# Designing an antibody Fv against a Pelotomaculum helix-turn-helix protein

Target, a helix-turn-helix protein from Pelotomaculum (possibly a single domain): MRPTALKLARIKAGLRQNEVSSATGIAITTLSRLENRKARPSLMVLQKLSKVLNTPLDQLAQDYPIKEAQ

Starting Fv, with heavy (HC) and light (LC) chains each numbered sequentially: VH: QVQLQQPGTELVNPGASLKMSCKTSGYTFTDYFMHWVKQTPGQGLEWIGAILPGGSYTSYSQKFKGKATLTTDTSSSTAYMQLSSLTSEDSAVYYCARWKGYKAHYWGQGTSVTVSS VL: QIVLTQSPSSLAVSVGEKVTLSCKSSQSLSIGDGKYINLAWYQQKSGRSPKLLLHWGYSRASGVPDRFTGSGSGTDFTLTISSVKAEDLAVYYCQQSFKNPRTFGGGTKLEIK

Modelled complex:
């Protein structure tokens, strides 16, 4: 399965999960679940990640299906 | 099936504003970002911006800030783009496209805008 | 912004020939170990909207024939049509989503002799 856009954006930024967690206040376990498609982020979480990772929010949002069909 | 319906042709006067529609069906409108793309004859495709229906997110190409305004009406599952202060340089075909991540899966048929002078 | 340069601007080939279209980026579009490429290819026939052919540099969209393949990494990418059919008459665009604004190449017009 292809890595999430969130994981790819973090790698592109050269950041570890703990660094993103520190910069955003998002728990490291939540970040790990988001990167592995085990959770769905709120719009506010996506805004924080978009800012820290310098990545468009719509790109980060692509991997979080409501029904898996999307 | 996913459908994005756009009006076919708009003829407008210089200096006017134009608000064009993109009516959607076949999917949950608020689950996907809507993007807009300009195509001029012989010049190719330019990304204008993106909007999340039902949310407070828009993103614009710097070139189109102040020219284009993206809105949605979730009750009618319709996205809109308004172009202001029209000039002949705005004559183009404008597409709405439902973007999935890094790619535009579904495109409207396009609205051909002619700014007469 | 990221500039995509496509070449040639046009070409004409006979049915059954192999065609290779180039897209060069002003910046690398590869992520991680180079397998993940923020590049898409579109086909646009006259009077029609663009149609997605490939995404992630080489993954075919649903319903796209296997004669269309993509390759490349870093800044240099190609679209290959292994055996051109008359219906492949179109303009082909590459497009990056590596960063905003998203940009398109200028296109390559494929004509059939």
């Amino acid at each position: 399965m292809r890595p999430t856009a969130l994981k790819l954006a973090r790698i592109k930024a050269g950041l570890r999960q703990n660094e993103v967690s520190s910069a955003t206040g998002i728990a490291i376990t939540t970040l790990s679940r988001l990167e592995n498609r085990k959770a769905r982020p709120s719009l506010m979480v996506l805004q924080k990640l978009s800012k820290v990772l310098n990545t468009p929010l719509d790109q980060l949002a692509q991997d979080y299906p409501i029904k898996e069909a999307q | 099936q996913v459908q994005l319906q756009q009006p076919g042709t708009e003829l407008v006067n210089p200096g006017a504003s134009l608000k064009m529609s993109c009516k959607t069906s076949g999917y949950t409108f608020t689950d996907y970002f809507m993007h807009w793309v300009k195509q001029t004859p012989g010049q190719g495709l330019e990304w204008i911006g993106a909007i999340l229906p039902g949310g407070s997110y828009t993103s614009y190409s710097q070139k189109f800030k102040g020219k284009a305004t993206l809105t949605t009406d979730t009750s009618s599952s319709t996205a809109y783009m308004q172009l202001s202060s029209l000039t002949s340089e705005d004559s183009a075909v404008y597409y709405c496209a439902r973007w999935k991540g890094y790619k535009a899966h579904y495109w409207g048929q396009g609205t051909s805008v002619t700014v007469s002078s | 912004q990221i500039v995509l340069t496509q070449s040639p601007s046009s070409l004409a080939v006979s049915v059954g020939e192999k065609v290779t279209l180039s897209c060069k980026s002003s910046q690398s579009l590869s992520i991680g170990d180079g397998k993940y490429i923020n590049l898409a290819w579109y086909q646009q026939k006259s009077g029609r909207s663009p149609k997605l052919l490939l995404h992630w540099g080489y993954s075919r969209a649903s319903g796209v024939p296997d004669r269309f393949t993509g390759s490349g990494s870093g800044t240099d990418f190609t679209l290959t049509i292994s055996s051109v059919k008359a219906e492949d008459l179109a303009v082909y665009y590459c497009q990056q989503s590596f960063k905003n604004p998203r940009t398109f190449g200028g296109g390559t017009k494929l004509e059939i002799k």

Every structure and binding outcome here is predicted, not measured.

## 1. LC Y36F

LC Y36, in CDR-L1, rests against target P3 and L8. Does Y36F make the binder stickier in the prediction?

Result: No, about equally sticky. Phenylalanine keeps both contacts, suggesting the hydroxyl matters little in this pose. The starting design remains the parent sequence, the one to beat.

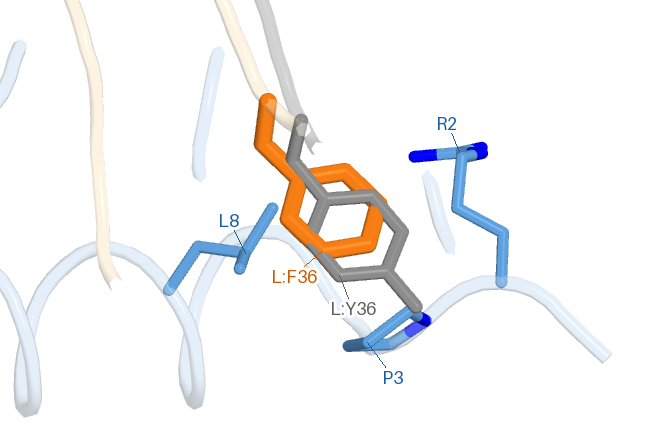
LC Y36F with target R2, P3 and L8; close-ups show the old side chain gray, the new one orange and target residues blue. Only one of the repeated predictions is pictured each time, with dashes for its possible hydrogen bonds; only those that persist from model to model count as bonds in the text.

## 2. HC Y57D

HC Y57, in CDR-H2, lies against target L57. Briefly: what is Y57D predicted to do to binding?

Result: It impairs it greatly. No reliable pose emerges. A short, charged aspartate is probably a poor cover for a hydrophobic leucine.

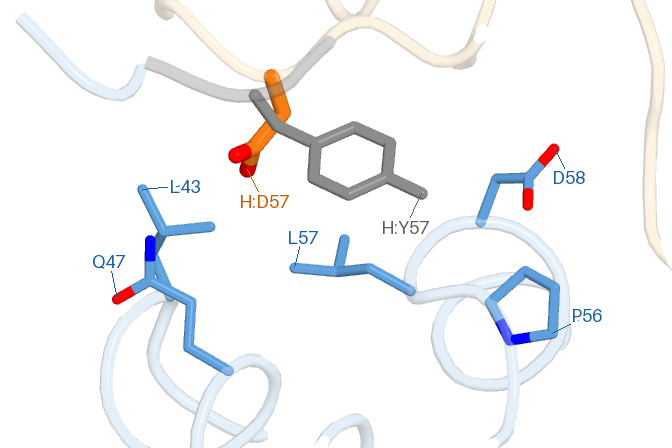
HC Y57D with target L43, Q47, P56, L57 and D58.

## 3. LC S59T

LC S59, in CDR-L2, hydrogen-bonds to target R2. Would the prediction prefer S59T over the parent sequence?

Result: No, neither is favored. Threonine's hydroxyl preserves the bond. Hydrogen bonds to target D58 and K12 disappear elsewhere without evident cost, and the parent sequence stays.

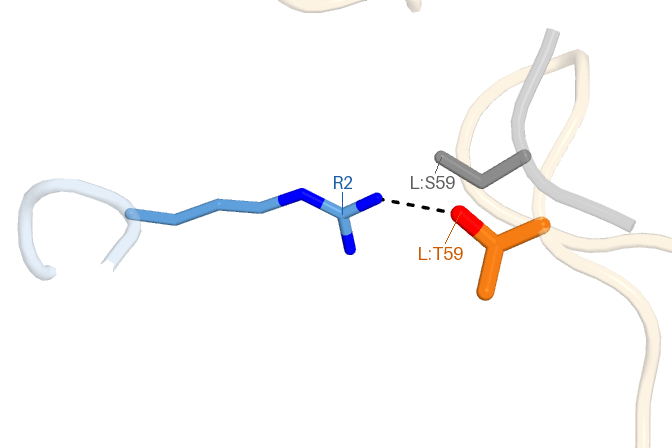
LC S59T with target R2.

## 4. HC Y32N and LC Y36M

HC Y32, in CDR-H1, has no stable contact, while LC Y36 touches target P3 and L8. How is this candidate predicted to fare?

Result: Far worse. Its pose is uncertain. Losing two aromatic rings may unsettle the loops or their packing, but neither mutation can be singled out.

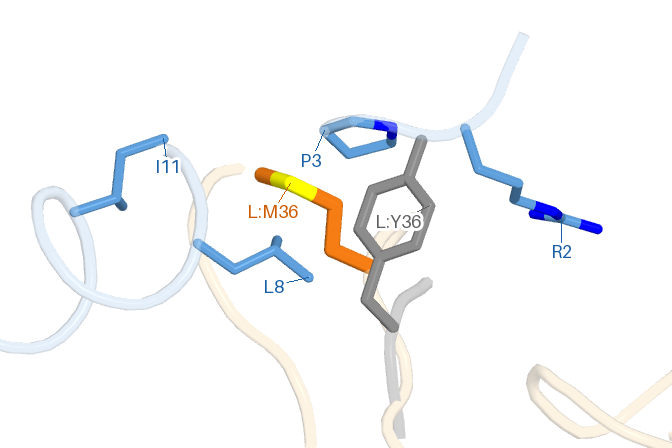
LC Y36M with target R2, P3, L8 and I11.

## 5. HC G55I

HC G55, in CDR-H2, makes no lasting target contact. Does G55I make the modelled binder stickier?

Result: No, less sticky. The complex cannot be placed with confidence, so contacts offer no explanation. The loop may need glycine's backbone freedom.

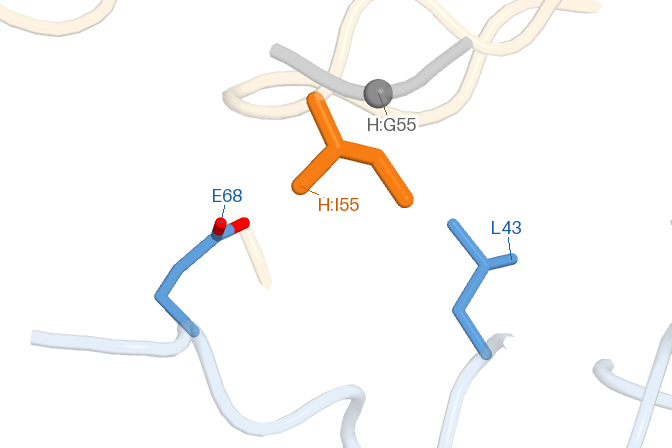
HC G55I with target L43 and E68.

## 6. LC G34T and LC R60W

Neither LC G34 (CDR-L1) nor LC R60 (CDR-L2) steadily touches the target. What is the pair's predicted effect on binding?

Result: It improves it, and both mutations enter the parent sequence. LC T34 meets target I11, and LC W60 grazes target R2. The pose also shifts: HC D31 now forms a salt bridge with target R40, packs against P65 and makes a backbone hydrogen bond with I66. This broader footprint may outweigh the contacts lost with target D58 and R2, though neither mutation is tested alone.

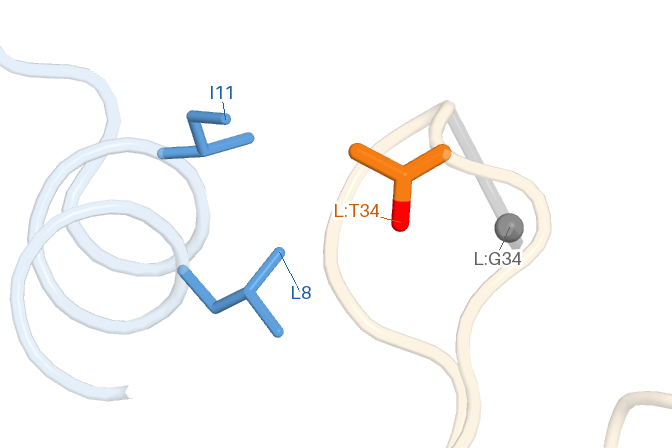
LC G34T with target L8 and I11, the old binder laid onto the new pose.

## 7. LC S97R

LC S97, in CDR-L3, makes a backbone hydrogen bond to target Q59. Would S97R be preferred over the parent sequence?

Result: Yes, it is predicted to bind better and is kept. The same bond persists, so contacts do not explain the gain. Positive charge may suit the surroundings of target D58.

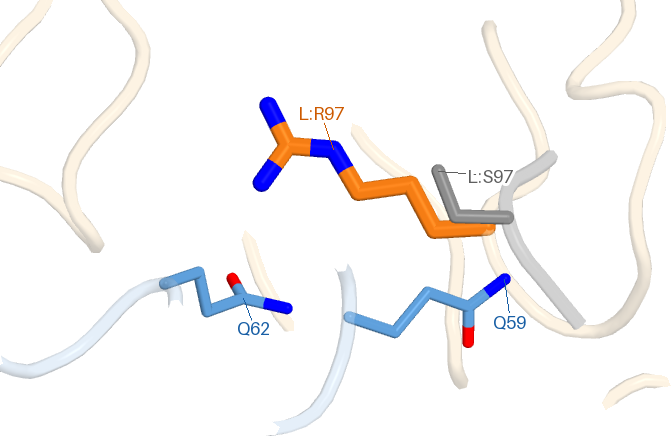
LC S97R with target Q59 and Q62.

## 8. LC I31L and LC N100D

LC I31 (CDR-L1) packs against target L8 and K12, and LC N100 (CDR-L3) against P56. How does this candidate fare in the prediction?

Result: Far worse. Those contacts survive, and LC D100 adds a hydrogen bond to target Q59. However, HC K103 now sits near target R2, and their like charges may repel.

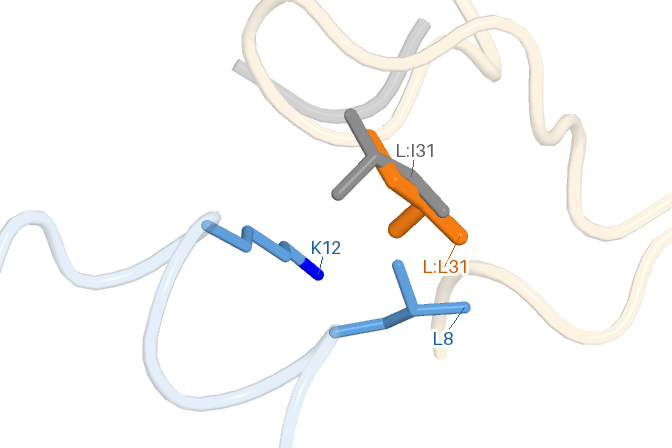
LC I31L with target L8 and K12.

## 9. LC I31L

LC I31 again starts against target L8 and K12. Does I31L alone make the binder stickier in the model?

Result: No, far less sticky, with no dependable pose. This mutation could therefore account for the previous loss by itself. Isoleucine's branch near the backbone may be important for fit or loop shape.

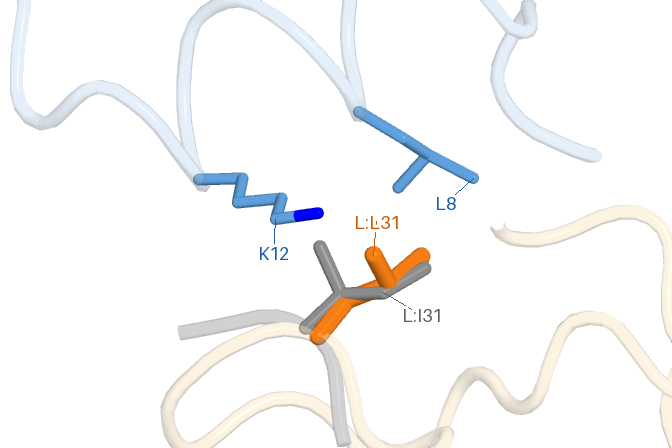
LC I31L alone, with target L8 and K12.

## 10. HC Y32T and LC W56F

HC Y32 now lies against target Y64 and P65, while LC W56, in CDR-L2, covers A5 and L8. What is the predicted effect on binding?

Result: It is severely impaired. HC T32 loses its hold, LC F56 retains only target L8, and HC D31 loses its bonds to target R40 and I66. Smaller side chains probably leave gaps, though their separate costs are unknown.

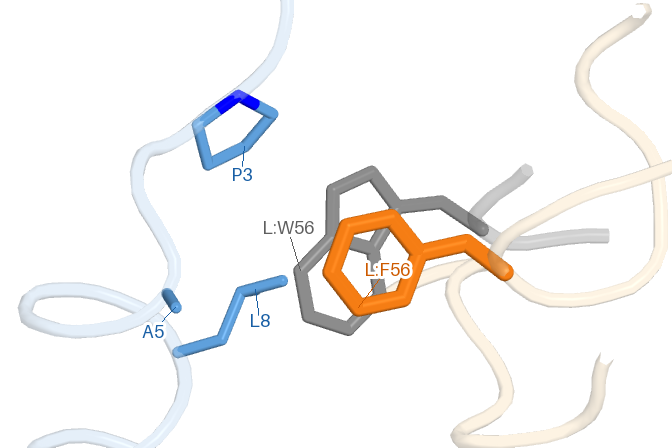
LC W56F with target P3, A5 and L8.

## 11. LC N38K and LC S59G

LC N38, in CDR-L1, brushes target Q59, and LC S59 rests against R2. Would the prediction prefer this candidate?

Result: No, the parent sequence is expected to bind better. LC K38 only skims target Q62, and LC G59 hardly reaches R2. LC Y58 picks up target R2 and L8, but LC W56 leaves A5 and L8, perhaps a poor trade.

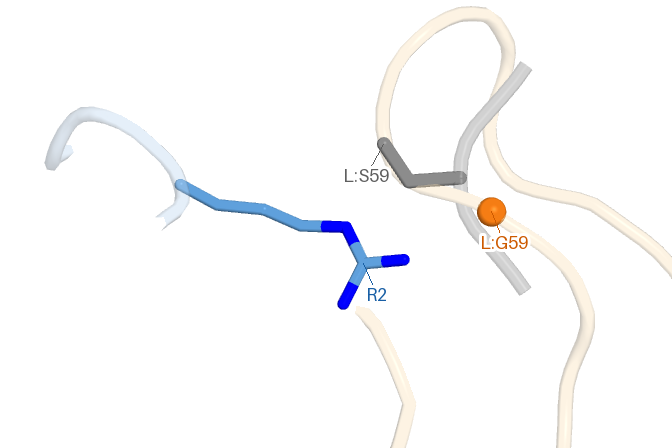
LC S59G with target R2.

## 12. HC D31I and LC R102K

HC D31 engages target R40, P65 and I66, while LC R102, in CDR-L3, forms a salt bridge with D58. How is this pair predicted to fare?

Result: Far better, and both mutations carry forward. HC I31 gives up the salt bridge, keeps the backbone bond to target I66 and packs against P65 and E68. HC T30 gains a hydrogen bond to target E68, and LC K102 still pairs with D58.

Removing an acid near target E68 while adding hydrophobic surface plausibly helps, despite CDR-L3 losing backbone bonds to target Q59 and K12. The credit cannot be divided between the mutations.

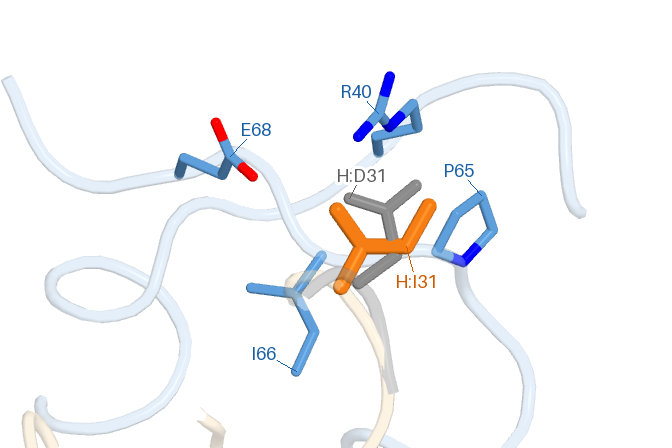
HC D31I with target R40, P65, I66 and E68.

## 13. HC K100A

HC K100, in CDR-H3, only grazes target Q62. Does K100A make the binder stickier in the prediction?

Result: Yes, stickier, and it joins the parent sequence. Alanine settles against target Q62. LC W56 replaces LC H55 as that residue's hydrogen-bond partner and also reaches Q59, while LC Y36 gains target R2. Trimming the long lysine probably allows a closer fit.

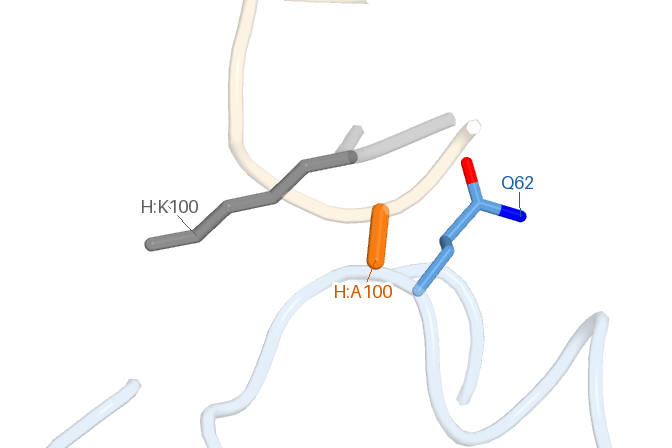
HC K100A with target Q62.

## 14. HC Y102W and LC N38Q

HC Y102, in CDR-H3, packs against target R2, and LC N38 lightly touches Q59. What do these mutations do to predicted binding?

Result: They impair it greatly. LC Q38 hydrogen-bonds to target Q59, but HC W102 only skims R2 and D63. Packing is also lost elsewhere on target L43, R2 and Q59. The larger side chains may disturb the fit more than new hydrogen bonds repay.

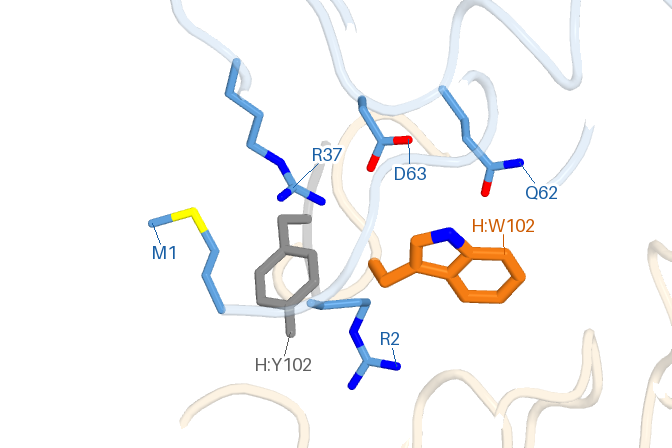
HC Y102W with target M1, R2, R37, Q62 and D63.

## 15. LC Y36F and LC R97G

LC Y36 now touches target R2, P3 and L8, and LC R97 forms a salt bridge with D58. Would this candidate be preferred?

Result: No, the parent sequence is predicted to bind far better. LC F36 loses target R2, and LC G97 offers only a backbone bond to Q59. The missing salt bridge is a likely cause, since Y36F was neutral earlier, although LC Y36 was not packed against R2 then.

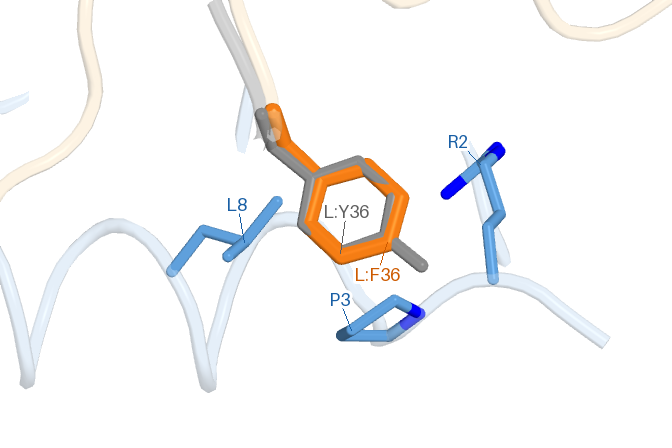
LC Y36F with target R2, P3 and L8.

## 16. HC L52E

HC L52, in CDR-H2, nestles against target L43 and I66. How does L52E fare in the prediction?

Result: Worse. Glutamate forms a salt bridge with target K67 but abandons both hydrophobic partners, and CDR-H1 loses contacts with target Y64, P65 and E68. The charge pair apparently cannot replace that packing.

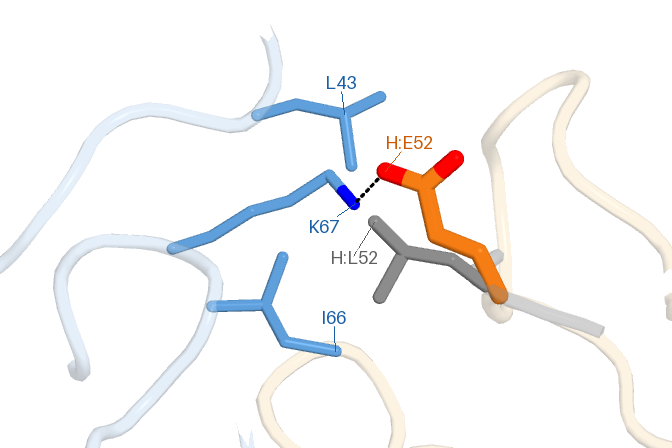
HC L52E with target L43, I66 and K67.

## The best design

Candidate 13 is the overall best: VH: QVQLQQPGTELVNPGASLKMSCKTSGYTFTIYFMHWVKQTPGQGLEWIGAILPGGSYTSYSQKFKGKATLTTDTSSSTAYMQLSSLTSEDSAVYYCARWAGYKAHYWGQGTSVTVSS VL: QIVLTQSPSSLAVSVGEKVTLSCKSSQSLSIGDTKYINLAWYQQKSGRSPKLLLHWGYSWASGVPDRFTGSGSGTDFTLTISSVKAEDLAVYYCQQRFKNPKTFGGGTKLEIK

It carries HC D31I and K100A with LC G34T, R60W, S97R and R102K. Its modelled interface is confident, and its predicted binding is far better than the starting design's.

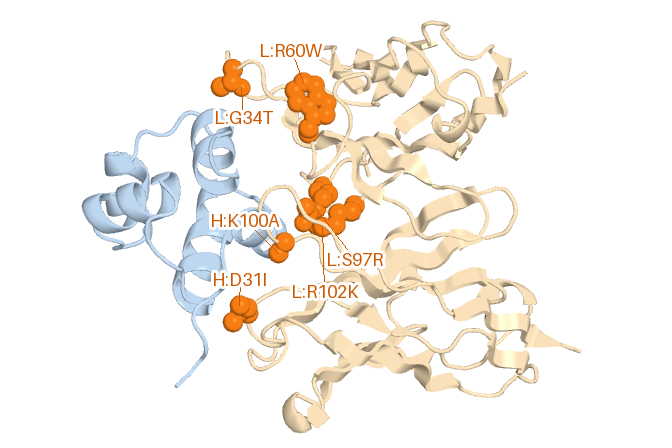
The final complex, target pale blue and binder pale orange, with side chains that differ from the start as orange spheres.

## What this target wants

The predictions favor hydrophobic cover on two patches. HC F33, L52 and Y57 cover the target surface formed by L43, L57, A61 and I66, while HC I31 and Y32 extend along its Y64 to E68 loop. LC I31, T34, Y36 and W56 cover the target's N-terminal region, from R2 to K12. Isoleucine is preferred to leucine at LC 31, and aromatic rings are best retained at LC 36, LC 56 and HC 32.

Between the patches, the models favor positive side chains at LC 97 and 102 facing target D58, and a small one at HC 100 beside target Q62. They argue against acids at HC 52 or 57, bulk at HC 55, and trading close packing for an extra hydrogen bond or salt bridge.